Interviewer: Which surface of the target does this nanobody cover? The target is a DUF892 family protein from Chloroflexota, possibly one domain of a longer chain.
Target sequence: MTHENSVALLTQFVKAHLERLVLLREFRKTVDDPYFKSALSFTIEDTQEAIARASSRLRQLGEIATSKISDETSEKLLRQGSTRRTPADKIRFVHKGLVMQMAWYDTYVKALRDDPDTQATLVALAEQARLRLERWENMMDELKVSPDKSV
Starting nanobody, the first working design: QVQLQESGGGSVQAGGSLTLSCAASGYTSSIIAMGWFRQAPGKENEGVAAILTFSNEATYADSVKGRFTISRDNAKDTVYLRMNSLKPEDTAIYYCASNFPPGFLPASVEYWGQGTQVTVSS

Folding the sequences together gives this model.
């Protein structure tokens, strides 16, 4: 039961971060501003590192992490992302995702109280995510982009 | 596989309350998360609340925190969304969803319900 729950949570964590990579990579292809493009590159690398850390814990639990999401899901994500036409809209869209991600890390850490080793992995990933959000918000301040209010 | 059935929608005045329920059937042992999304006319589908089935830990969108509560009945594979202090902005079709990763991405939802209308008049 505890093992199965930890595996299921980590699997969903990896899937969610793979889905984020789809959007981040698409935005990076289309953005001209060097600062924004550099911030996307950092965020992509950081997200890949988070996937690697979660996947490492999955392997310790005797499981193999997925490395890709379905073509159907990718198409839906790209369609959603394409409605963000301006650089500011793209920046806000990524920001909203990072803020929501912080709430889910908290929920996952609490849910893993009976598996301290997996919980410790999620605590480390939450700290990485906090720094990721801070870096993104510093860029928003420098580019004078305010967050969306609704969500 | 998994079927989700919502109930409890309807019309209320601003400041009122409603409780939605979503019953899961089929291969429900595969469900690790259930929750609610909503779509208002002309707006994108957005996440509202989610609950983990094995721990009862819940997450909420900022727009509903403090007003909405998600809960579940372990014995009945059913989740509830108690909506208090309703505002006209809460008017939407509310969809039950299962087995979606964090971040409330509609594209990631494995199973959807048919939706139930909630209308909040001023």
């Amino acid at each position: 039961m505890t093992h199965e729950n930890s595996v299921a949570l980590l699997t969903q964590f990896v899937k969610a971060h793979l889905e984020r990579l789809v959007l981040l990579r698409e935005f990076r292809k289309t953005v001209d501003d060097p600062y924004f493009k550099s911030a996307l590159s950092f965020t992509i690398e950081d997200t890949q590192e988070a996937i690697a850390r979660a996947s490492s814990r999955l392997r310790q639990l005797g499981e193999i992490a997925t490395s890709k999401i379905s073509d159907e899901t990718s198409e839906k994500l790209l369609r959603q992302g394409s409605t963000r036409r301006t650089p500011a809209d793209k920046i806000r869209f990524v920001h909203k995702g990072l803020v929501m991600q912080m709430a889910w890390y908290d929920t996952y850490v609490k849910a893993l109280r009976d598996d301290p080793d997996t919980q410790a992995t999620l605590v480390a990933l939450a700290e990485q995510a906090r720094l990721r959000l801070e870096r993104w918000e510093n860029m928003m301040d420098e580019l004078k982009v305010s967050p969306d209010k609704s969500v | 596989q998994v079927q989700l059935q919502e109930s409890g929608g309807g019309s209320v005045q601003a400041g009122g309350s409603l409780t939605l329920s979503c019953a899961a059937s089929g291969y429900t042992s595969s469900i690790i998360a259930m929750g609610w999304f909503r779509q208002a006319p002309g707006k994108e589908n957005e996440g509202v609340a989610a609950i983990l089935t094995f721990s009862n830990e819940a997450t909420y969108a900022d727009s509903v925190k403090g007003r909405f509560t998600i809960s579940r009945d372990n014995a009945k594979d059913t989740v509830y969304l108690r909506m208090n202090s309703l505002k006209p902005e809460d008017t939407a079709i509310y969809y039950c969803a299962s087995n979606f990763p964090p971040g409330f991405l509609p594209a990631s939802v494995e199973y959807w319900g048919q939706g139930t209308q909630v209308t909040v008049s001023s």

Designer: It covers a mostly helical face. Target Met100, Trp104, Thr107 and Tyr108 form a largely greasy strip through the middle. To one side lie target Asn5, Leu9 and Ala111, with the basic Lys110 and Arg113 close by. To the other lie target Lys15, Glu19, Lys76 and Leu77. The second and third binding loops, CDR2 and CDR3, do most of the covering. On the framework, binder Glu44 pairs with target Arg84 and hydrogen-bonds to Thr83. Everything here, structures and outcomes alike, is computed: a shift in binding is a forecast, and no experiment has checked it.

Interviewer: Start in CDR3, with the replacement A107S. True or false: compared with the working design, it changes binding to the target very little.

Designer: False; predicted binding deteriorates, so Ala107 stays. In the working design this small side chain rests against target Lys76 and Leu77. The model can't place the serine mutant with confidence, so its contacts can't be read. My inference is that a polar hydroxyl suits this spot beside a leucine less well than a plain methyl group.

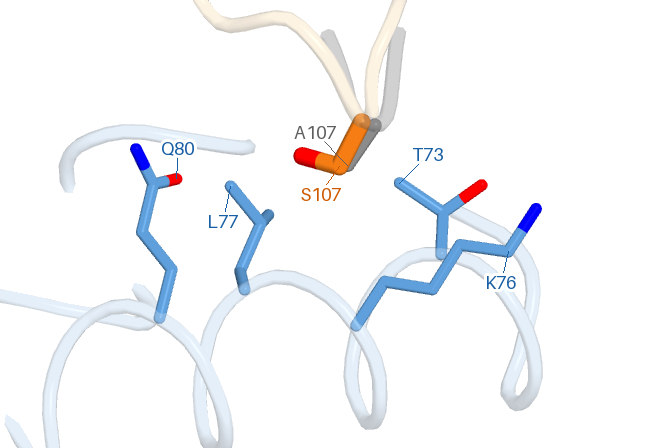
Close-up of A107S, with the old side chain in gray, the new one in orange and target residues Thr73, Lys76, Leu77 and Gln80 in blue. The close-ups each come from a single predicted structure, whose polar contacts are dashed; the description keeps to bonds found in a majority of the models.

Interviewer: Next, F104Y, also in CDR3. Would it be a gain or a loss for binding to the target?

Designer: Neither one; the prediction is about level, and the working design keeps Phe104. Both aromatic rings pack on target Met100 and Trp104, which probably explains the tie. Around them, binder Glu57 gains a contact with target Thr107, while binder Thr59 loses its hydrogen bond there and binder Pro101 leaves target Lys15.

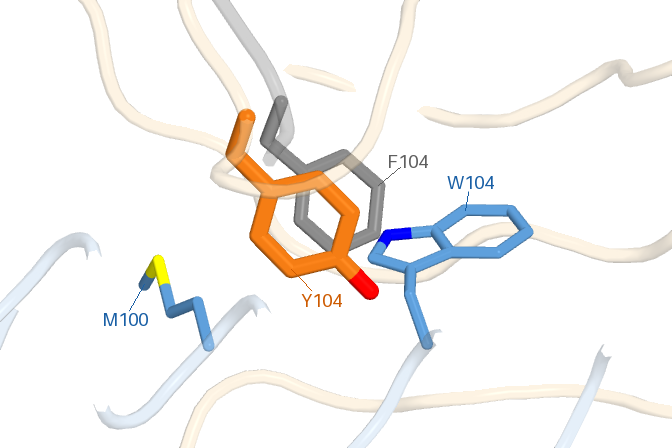
Close-up of F104Y beside target residues Met100 and Trp104.

Interviewer: Now a mutant with four replacements: T59M in CDR2, and P102S, G103M and F104L in CDR3. If we make them, do we lose affinity?

Designer: No, we are predicted to gain it, plainly, and this mutant becomes the working design. Met59 still packs on target Ala103 and Trp104, though the hydrogen bond to Thr107 goes. Ser102 gives up most of what Pro102 touched, namely target Gln12, Ala16, Trp104 and Tyr108. In return, Met103 packs on target Met100, and Leu104 reaches target Phe93, Lys96 and Met100 while its backbone hydrogen-bonds to Gln80. Binder Leu105 now meets target Leu77. The extra greasy contact probably helps, but the four changes came together, so none can claim the credit.

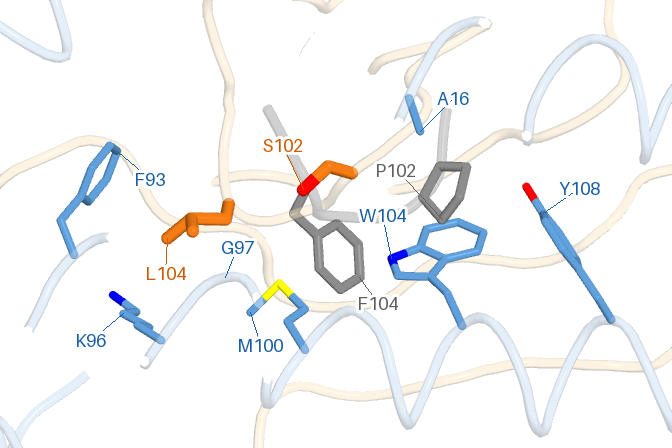
Close-up of F104L and P102S, with target residues Ala16, Phe93, Lys96, Gly97, Met100, Trp104 and Tyr108.

Interviewer: Another group of four: F54N and S55W in CDR2, L104W and S108R in CDR3. After these, is binding to the target going down?

Designer: Yes, it is predicted to go down, and by a lot; the working design is unchanged. Phe54 had packed on target Asn5, Leu9 and Ala111, Leu104 had its new contacts, and Ser108 had a hydrogen bond to target Glu19. The mutant has no trustworthy placement, so none of its new contacts can be described. Swapping greasy Phe54 for polar asparagine is a plausible part of the trouble, but the group can't be untangled.

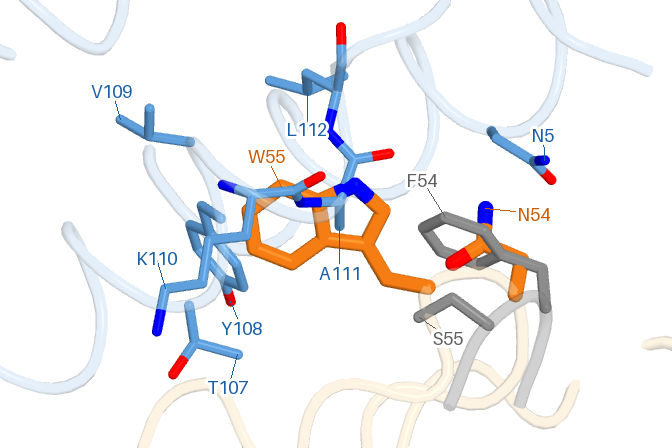
Close-up of F54N and S55W, laid onto the working design's pose, with target residues Asn5, Thr107, Tyr108, Val109, Lys110, Ala111 and Leu112.

Interviewer: Then L105V, alone, in CDR3. True or false: it changes binding very little.

Designer: False; predicted binding deteriorates sharply, and Leu105 stays. That leucine packs on target Leu23 and Leu77. The valine mutant can't be placed reliably. Valine is smaller, so I suspect it fills this greasy site less well.

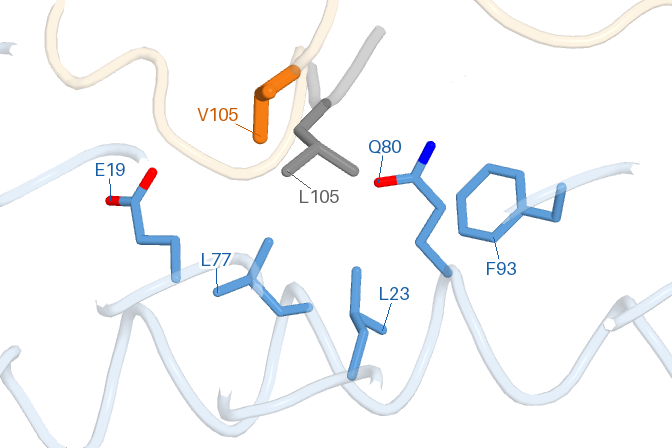
Close-up of L105V, laid onto the working design's pose, with target residues Glu19, Leu23, Leu77, Gln80 and Phe93.

Interviewer: Same position, different side chain: L105F. A gain or a loss?

Designer: A gain, by a plain margin in the prediction, and Phe105 is carried forward. It keeps target Leu23 and Leu77 and adds Glu19 and Phe93. The likely reason is size: the larger aromatic side chain covers more of the greasy patch.

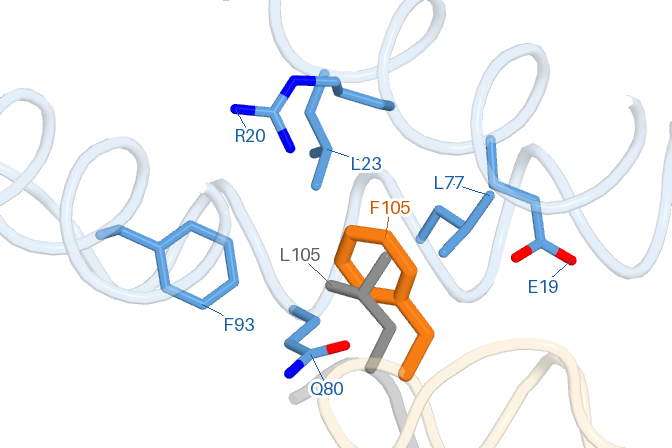
Close-up of L105F, with target residues Glu19, Arg20, Leu23, Leu77, Gln80 and Phe93.

Interviewer: Back to CDR2 for S55L. If we make it, do we lose affinity?

Designer: Yes, the predicted affinity falls heavily, so Ser55 remains. Both serine and leucine touch target Ala111, so the loss shows up in the neighbors. Binder Glu57 no longer packs on target Lys110 and Ala111, and binder Leu52 trades target Tyr108 for Trp104. I infer that the bulkier leucine crowds a place where a small residue fits.

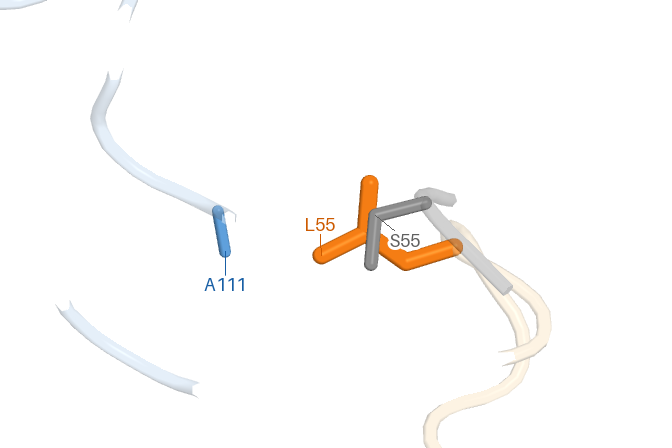
Close-up of S55L beside target residue Ala111.

Interviewer: At the far end of CDR3, S108D. Does binding to the target go down after this one?

Designer: Yes, and the predicted drop is large; Ser108 is kept. Serine hydrogen-bonds to target Glu19. Aspartate instead forms a salt bridge with target Lys15, but puts its negative charge close to that same Glu19. Repulsion between the two acids probably outweighs the new pairing. Binder Pro101 also loses target Gln12, and binder Ala107 loses Leu77.

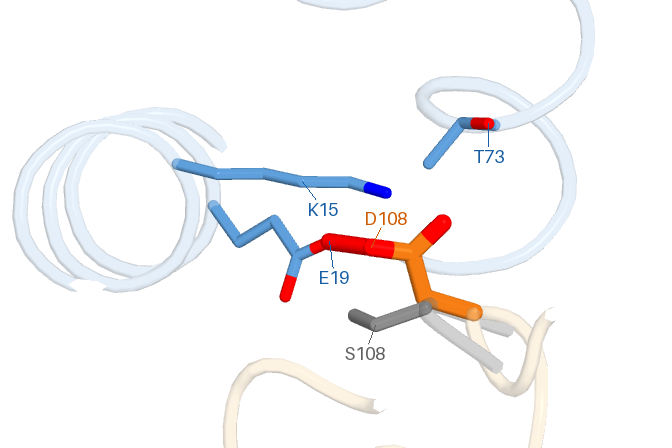
Close-up of S108D, with target residues Lys15, Glu19 and Thr73.

Interviewer: Four together again: L52M and S55T in CDR2, F100Y and F105V in CDR3. True or false: binding hardly changes.

Designer: False; it is predicted to deteriorate greatly, and the working design stands. Before the change, Leu52 packs on target Leu9, Thr107 and Tyr108, Ser55 on Ala111, and Phe105 on Glu19, Leu23, Leu77 and Phe93, while Phe100 only grazes Gln12. The mutant has no dependable placement. Shrinking Phe105 to valine may well contribute, since valine also fares badly there when it replaces leucine alone, but the other three changes can't be cleared.

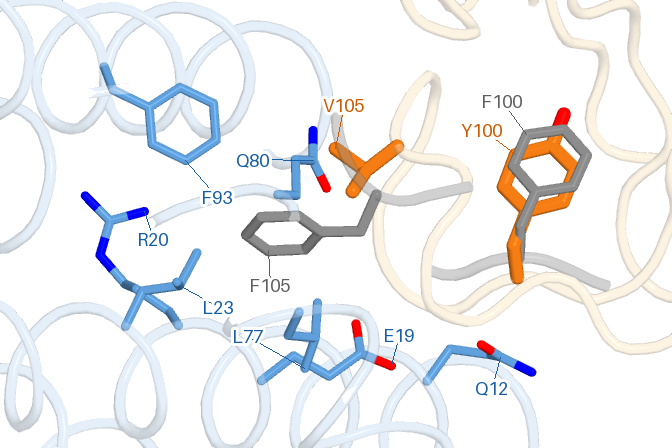
Close-up of F105V and F100Y, laid onto the working design's pose, with target residues Gln12, Glu19, Arg20, Leu23, Leu77, Gln80 and Phe93.

Interviewer: CDR1 next, with A33N. A gain or a loss for binding?

Designer: A gain, and a large one in the prediction; Asn33 joins the working design. The contacts don't explain its size. Ala33 has no steady contact with the target, and Asn33 only brushes target Trp104. Binder Ala107 even loses its contact with Leu77. The benefit may be indirect, but nothing here shows how.

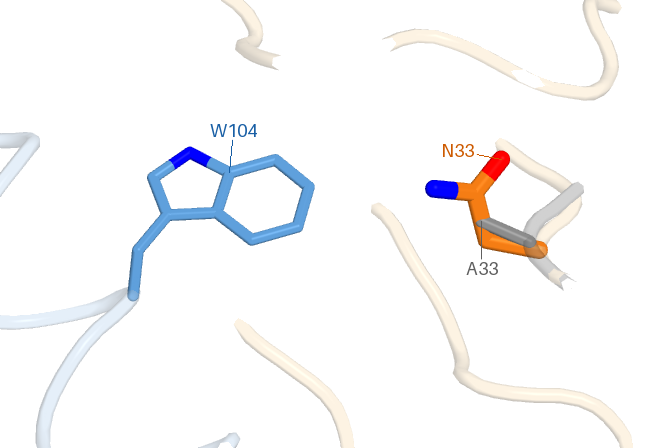
Close-up of A33N beside target residue Trp104.

Interviewer: A mutant spread over all three loops: I32R in CDR1, S55Y in CDR2, L104P and A107I in CDR3. Do we lose affinity?

Designer: Yes, the predicted affinity falls a long way, and all four are dropped. Ile32 packs on target Ala8 and Gln12; Arg32 just grazes Ala8. Tyr55 adds target Asn5 to Ala111, but binder Phe54 loses Leu9 and Ala111. Pro104 touches target Gly97 and Met100, without Leu104's backbone hydrogen bond to Gln80 or its packing on Phe93 and Lys96. Ile107 swaps target Lys76 for Leu77. The losses probably outweigh the gains, though no single change can be blamed.

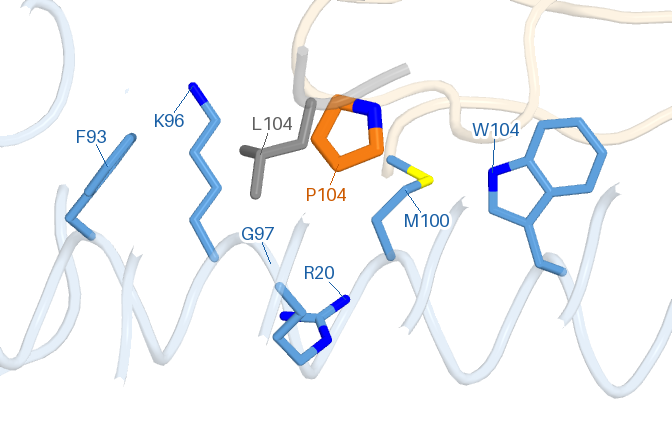
Close-up of L104P, with target residues Arg20, Phe93, Lys96, Gly97, Met100 and Trp104.

Interviewer: Position 105 once more, now F105I by itself. Is binding going down?

Designer: Yes, it is predicted to drop strongly, so Phe105 stays. The phenylalanine packs on target Glu19, Arg20, Leu23, Leu77 and Phe93. Isoleucine keeps only Leu77. It is greasy too, so the likely shortfall is the size and aromatic surface of the ring.

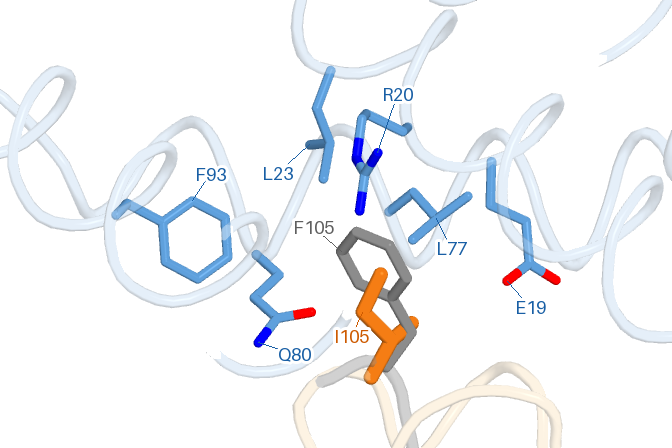
Close-up of F105I, with target residues Glu19, Arg20, Leu23, Leu77, Gln80 and Phe93.

Interviewer: Here is another set: S55Y and A58G in CDR2, F100L and L104R in CDR3. True or false: very little changes.

Designer: False; predicted binding deteriorates badly, and the working design holds. There, Ser55 touches target Ala111, Ala58 skims Thr107, Phe100 packs on Trp104, and Leu104 sits against Phe93, Lys96 and Met100. The mutant's own placement is too uncertain to read. Arg104 would bring a positive charge to a site that includes target Lys96, a plausible handicap, but the set doesn't isolate it.

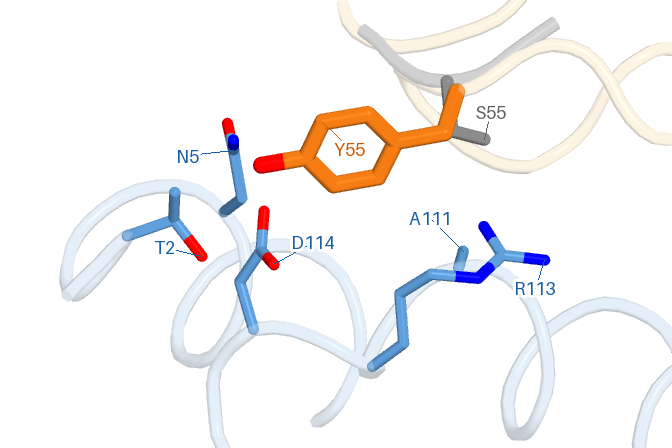
Close-up of S55Y, laid onto the working design's pose, with target residues Thr2, Asn5, Ala111, Arg113 and Asp114.

Interviewer: And F54M and M59Q in CDR2, with F100H and F105K in CDR3. A gain or a loss?

Designer: A loss, and a large one by the prediction; nothing is carried forward. All four original side chains are greasy and pack on the target: Phe54 on Asn5, Leu9 and Ala111, Met59 on Ala103 and Trp104, Phe100 on Trp104, and Phe105 on its wider patch. The mutant can't be placed with confidence. Three of the newcomers are polar or charged, which probably suits these greasy contacts poorly, but their shares can't be separated.

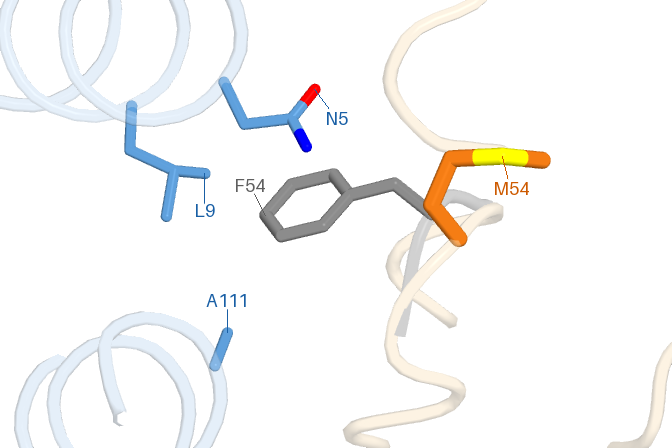
Close-up of F54M, laid onto the working design's pose, with target residues Asn5, Leu9 and Ala111.

Interviewer: A charge reversal in CDR2, then: E57R. Do we lose affinity?

Designer: Yes, the predicted affinity falls steeply, and Glu57 stays. It forms a salt bridge with target Arg113 and packs on Lys110 and Ala111. Arg57 still touches Lys110, but its positive charge now lies near the equally positive Arg113. Attraction turning into repulsion is the likely cause.

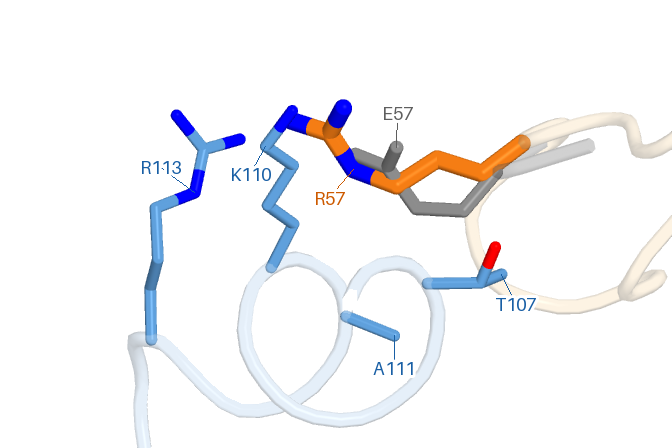
Close-up of E57R, with target residues Thr107, Lys110, Ala111 and Arg113.

Interviewer: F54L, alone, in CDR2. Does binding go down?

Designer: Yes, it is predicted to go down, plainly but not drastically, so Phe54 is kept. Phenylalanine packs on target Asn5, Leu9 and Ala111; leucine holds only Asn5. The smaller side chain probably covers too little.

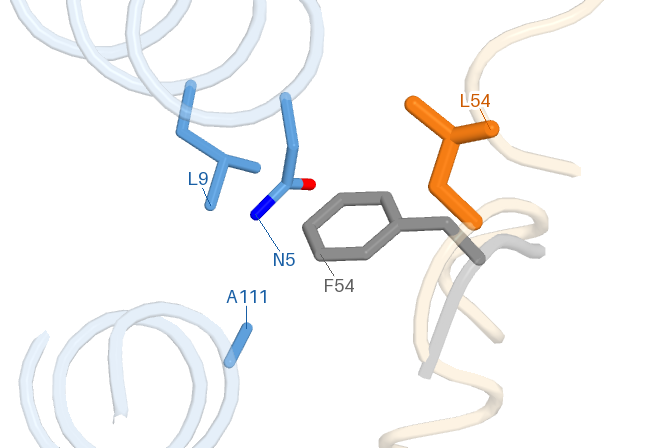
Close-up of F54L, with target residues Asn5, Leu9 and Ala111.

Interviewer: In CDR3, P101I. True or false: binding barely changes.

Designer: False; predicted binding deteriorates severely, and Pro101 remains. It packs on target Gln12, Lys15 and Ala16. The isoleucine mutant has no reliable placement, so the contacts don't show why. Isoleucine is greasy as well, so greasiness alone seems not to be enough; proline's rigidity may matter.

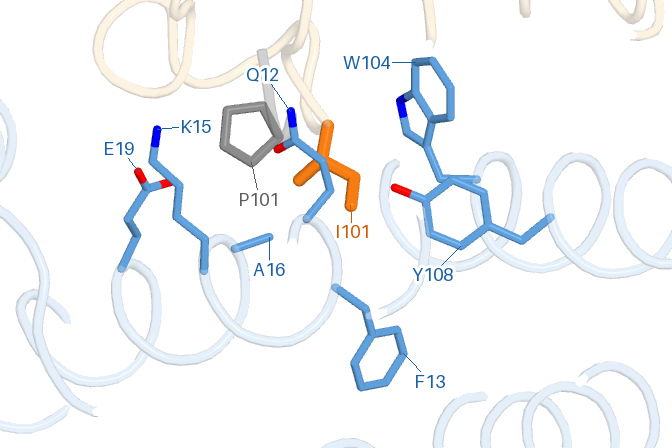
Close-up of P101I, with target residues Gln12, Phe13, Lys15, Ala16, Glu19, Trp104 and Tyr108.

Interviewer: Which design is the overall best, and how does it differ from the start?

Designer: It is the working design as it now stands, with A33N, T59M, P102S, G103M, F104L and L105F. It is predicted to bind far better than the starting nanobody, and its modelled interface is confident.
Final design: QVQLQESGGGSVQAGGSLTLSCAASGYTSSIINMGWFRQAPGKENEGVAAILTFSNEAMYADSVKGRFTISRDNAKDTVYLRMNSLKPEDTAIYYCASNFPSMLFPASVEYWGQGTQVTVSS

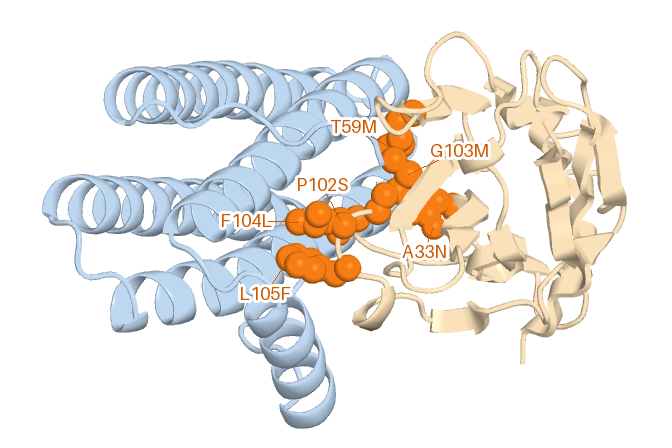
The whole final complex, with the target in pale blue, the binder in pale orange and the side chains that differ from the start as orange spheres.

Interviewer: So what does this target want from a binder?

Designer: The predictions favor greasy side chains of the right size along the helical face. Position 105 is the clearest case: phenylalanine beats leucine against target Leu23, Leu77 and Phe93, while valine and isoleucine do badly. Position 54 also favors phenylalanine over leucine, near target Leu9 and Ala111.

At 104, phenylalanine and tyrosine come out level. Leucine does well, but only as part of a group with Met59, Ser102 and Met103, so that set is best kept together. Tryptophan, proline and arginine at 104 appear only in losing groups, which makes them doubtful rather than excluded.

Small residues are favored at the edges. Keep serine at 55, where leucine alone costs a lot, and alanine at 107, where even serine is worse. Proline is favored at 101 over isoleucine, and asparagine at 33 over alanine, although the contacts explain neither.

Charge has to match the neighborhood. Position 57 calls for an acid facing target Arg113, not a base. Position 108 favors a neutral serine beside target Glu19, not an acid. Glu44, Ile32 and Leu52 also hold contacts, but no replacement tests them alone, so keeping them is the cautious choice. What to avoid, on these predictions, is undersized side chains at 54 and 105, bulk at 55, and like charges facing each other at 57 and 108.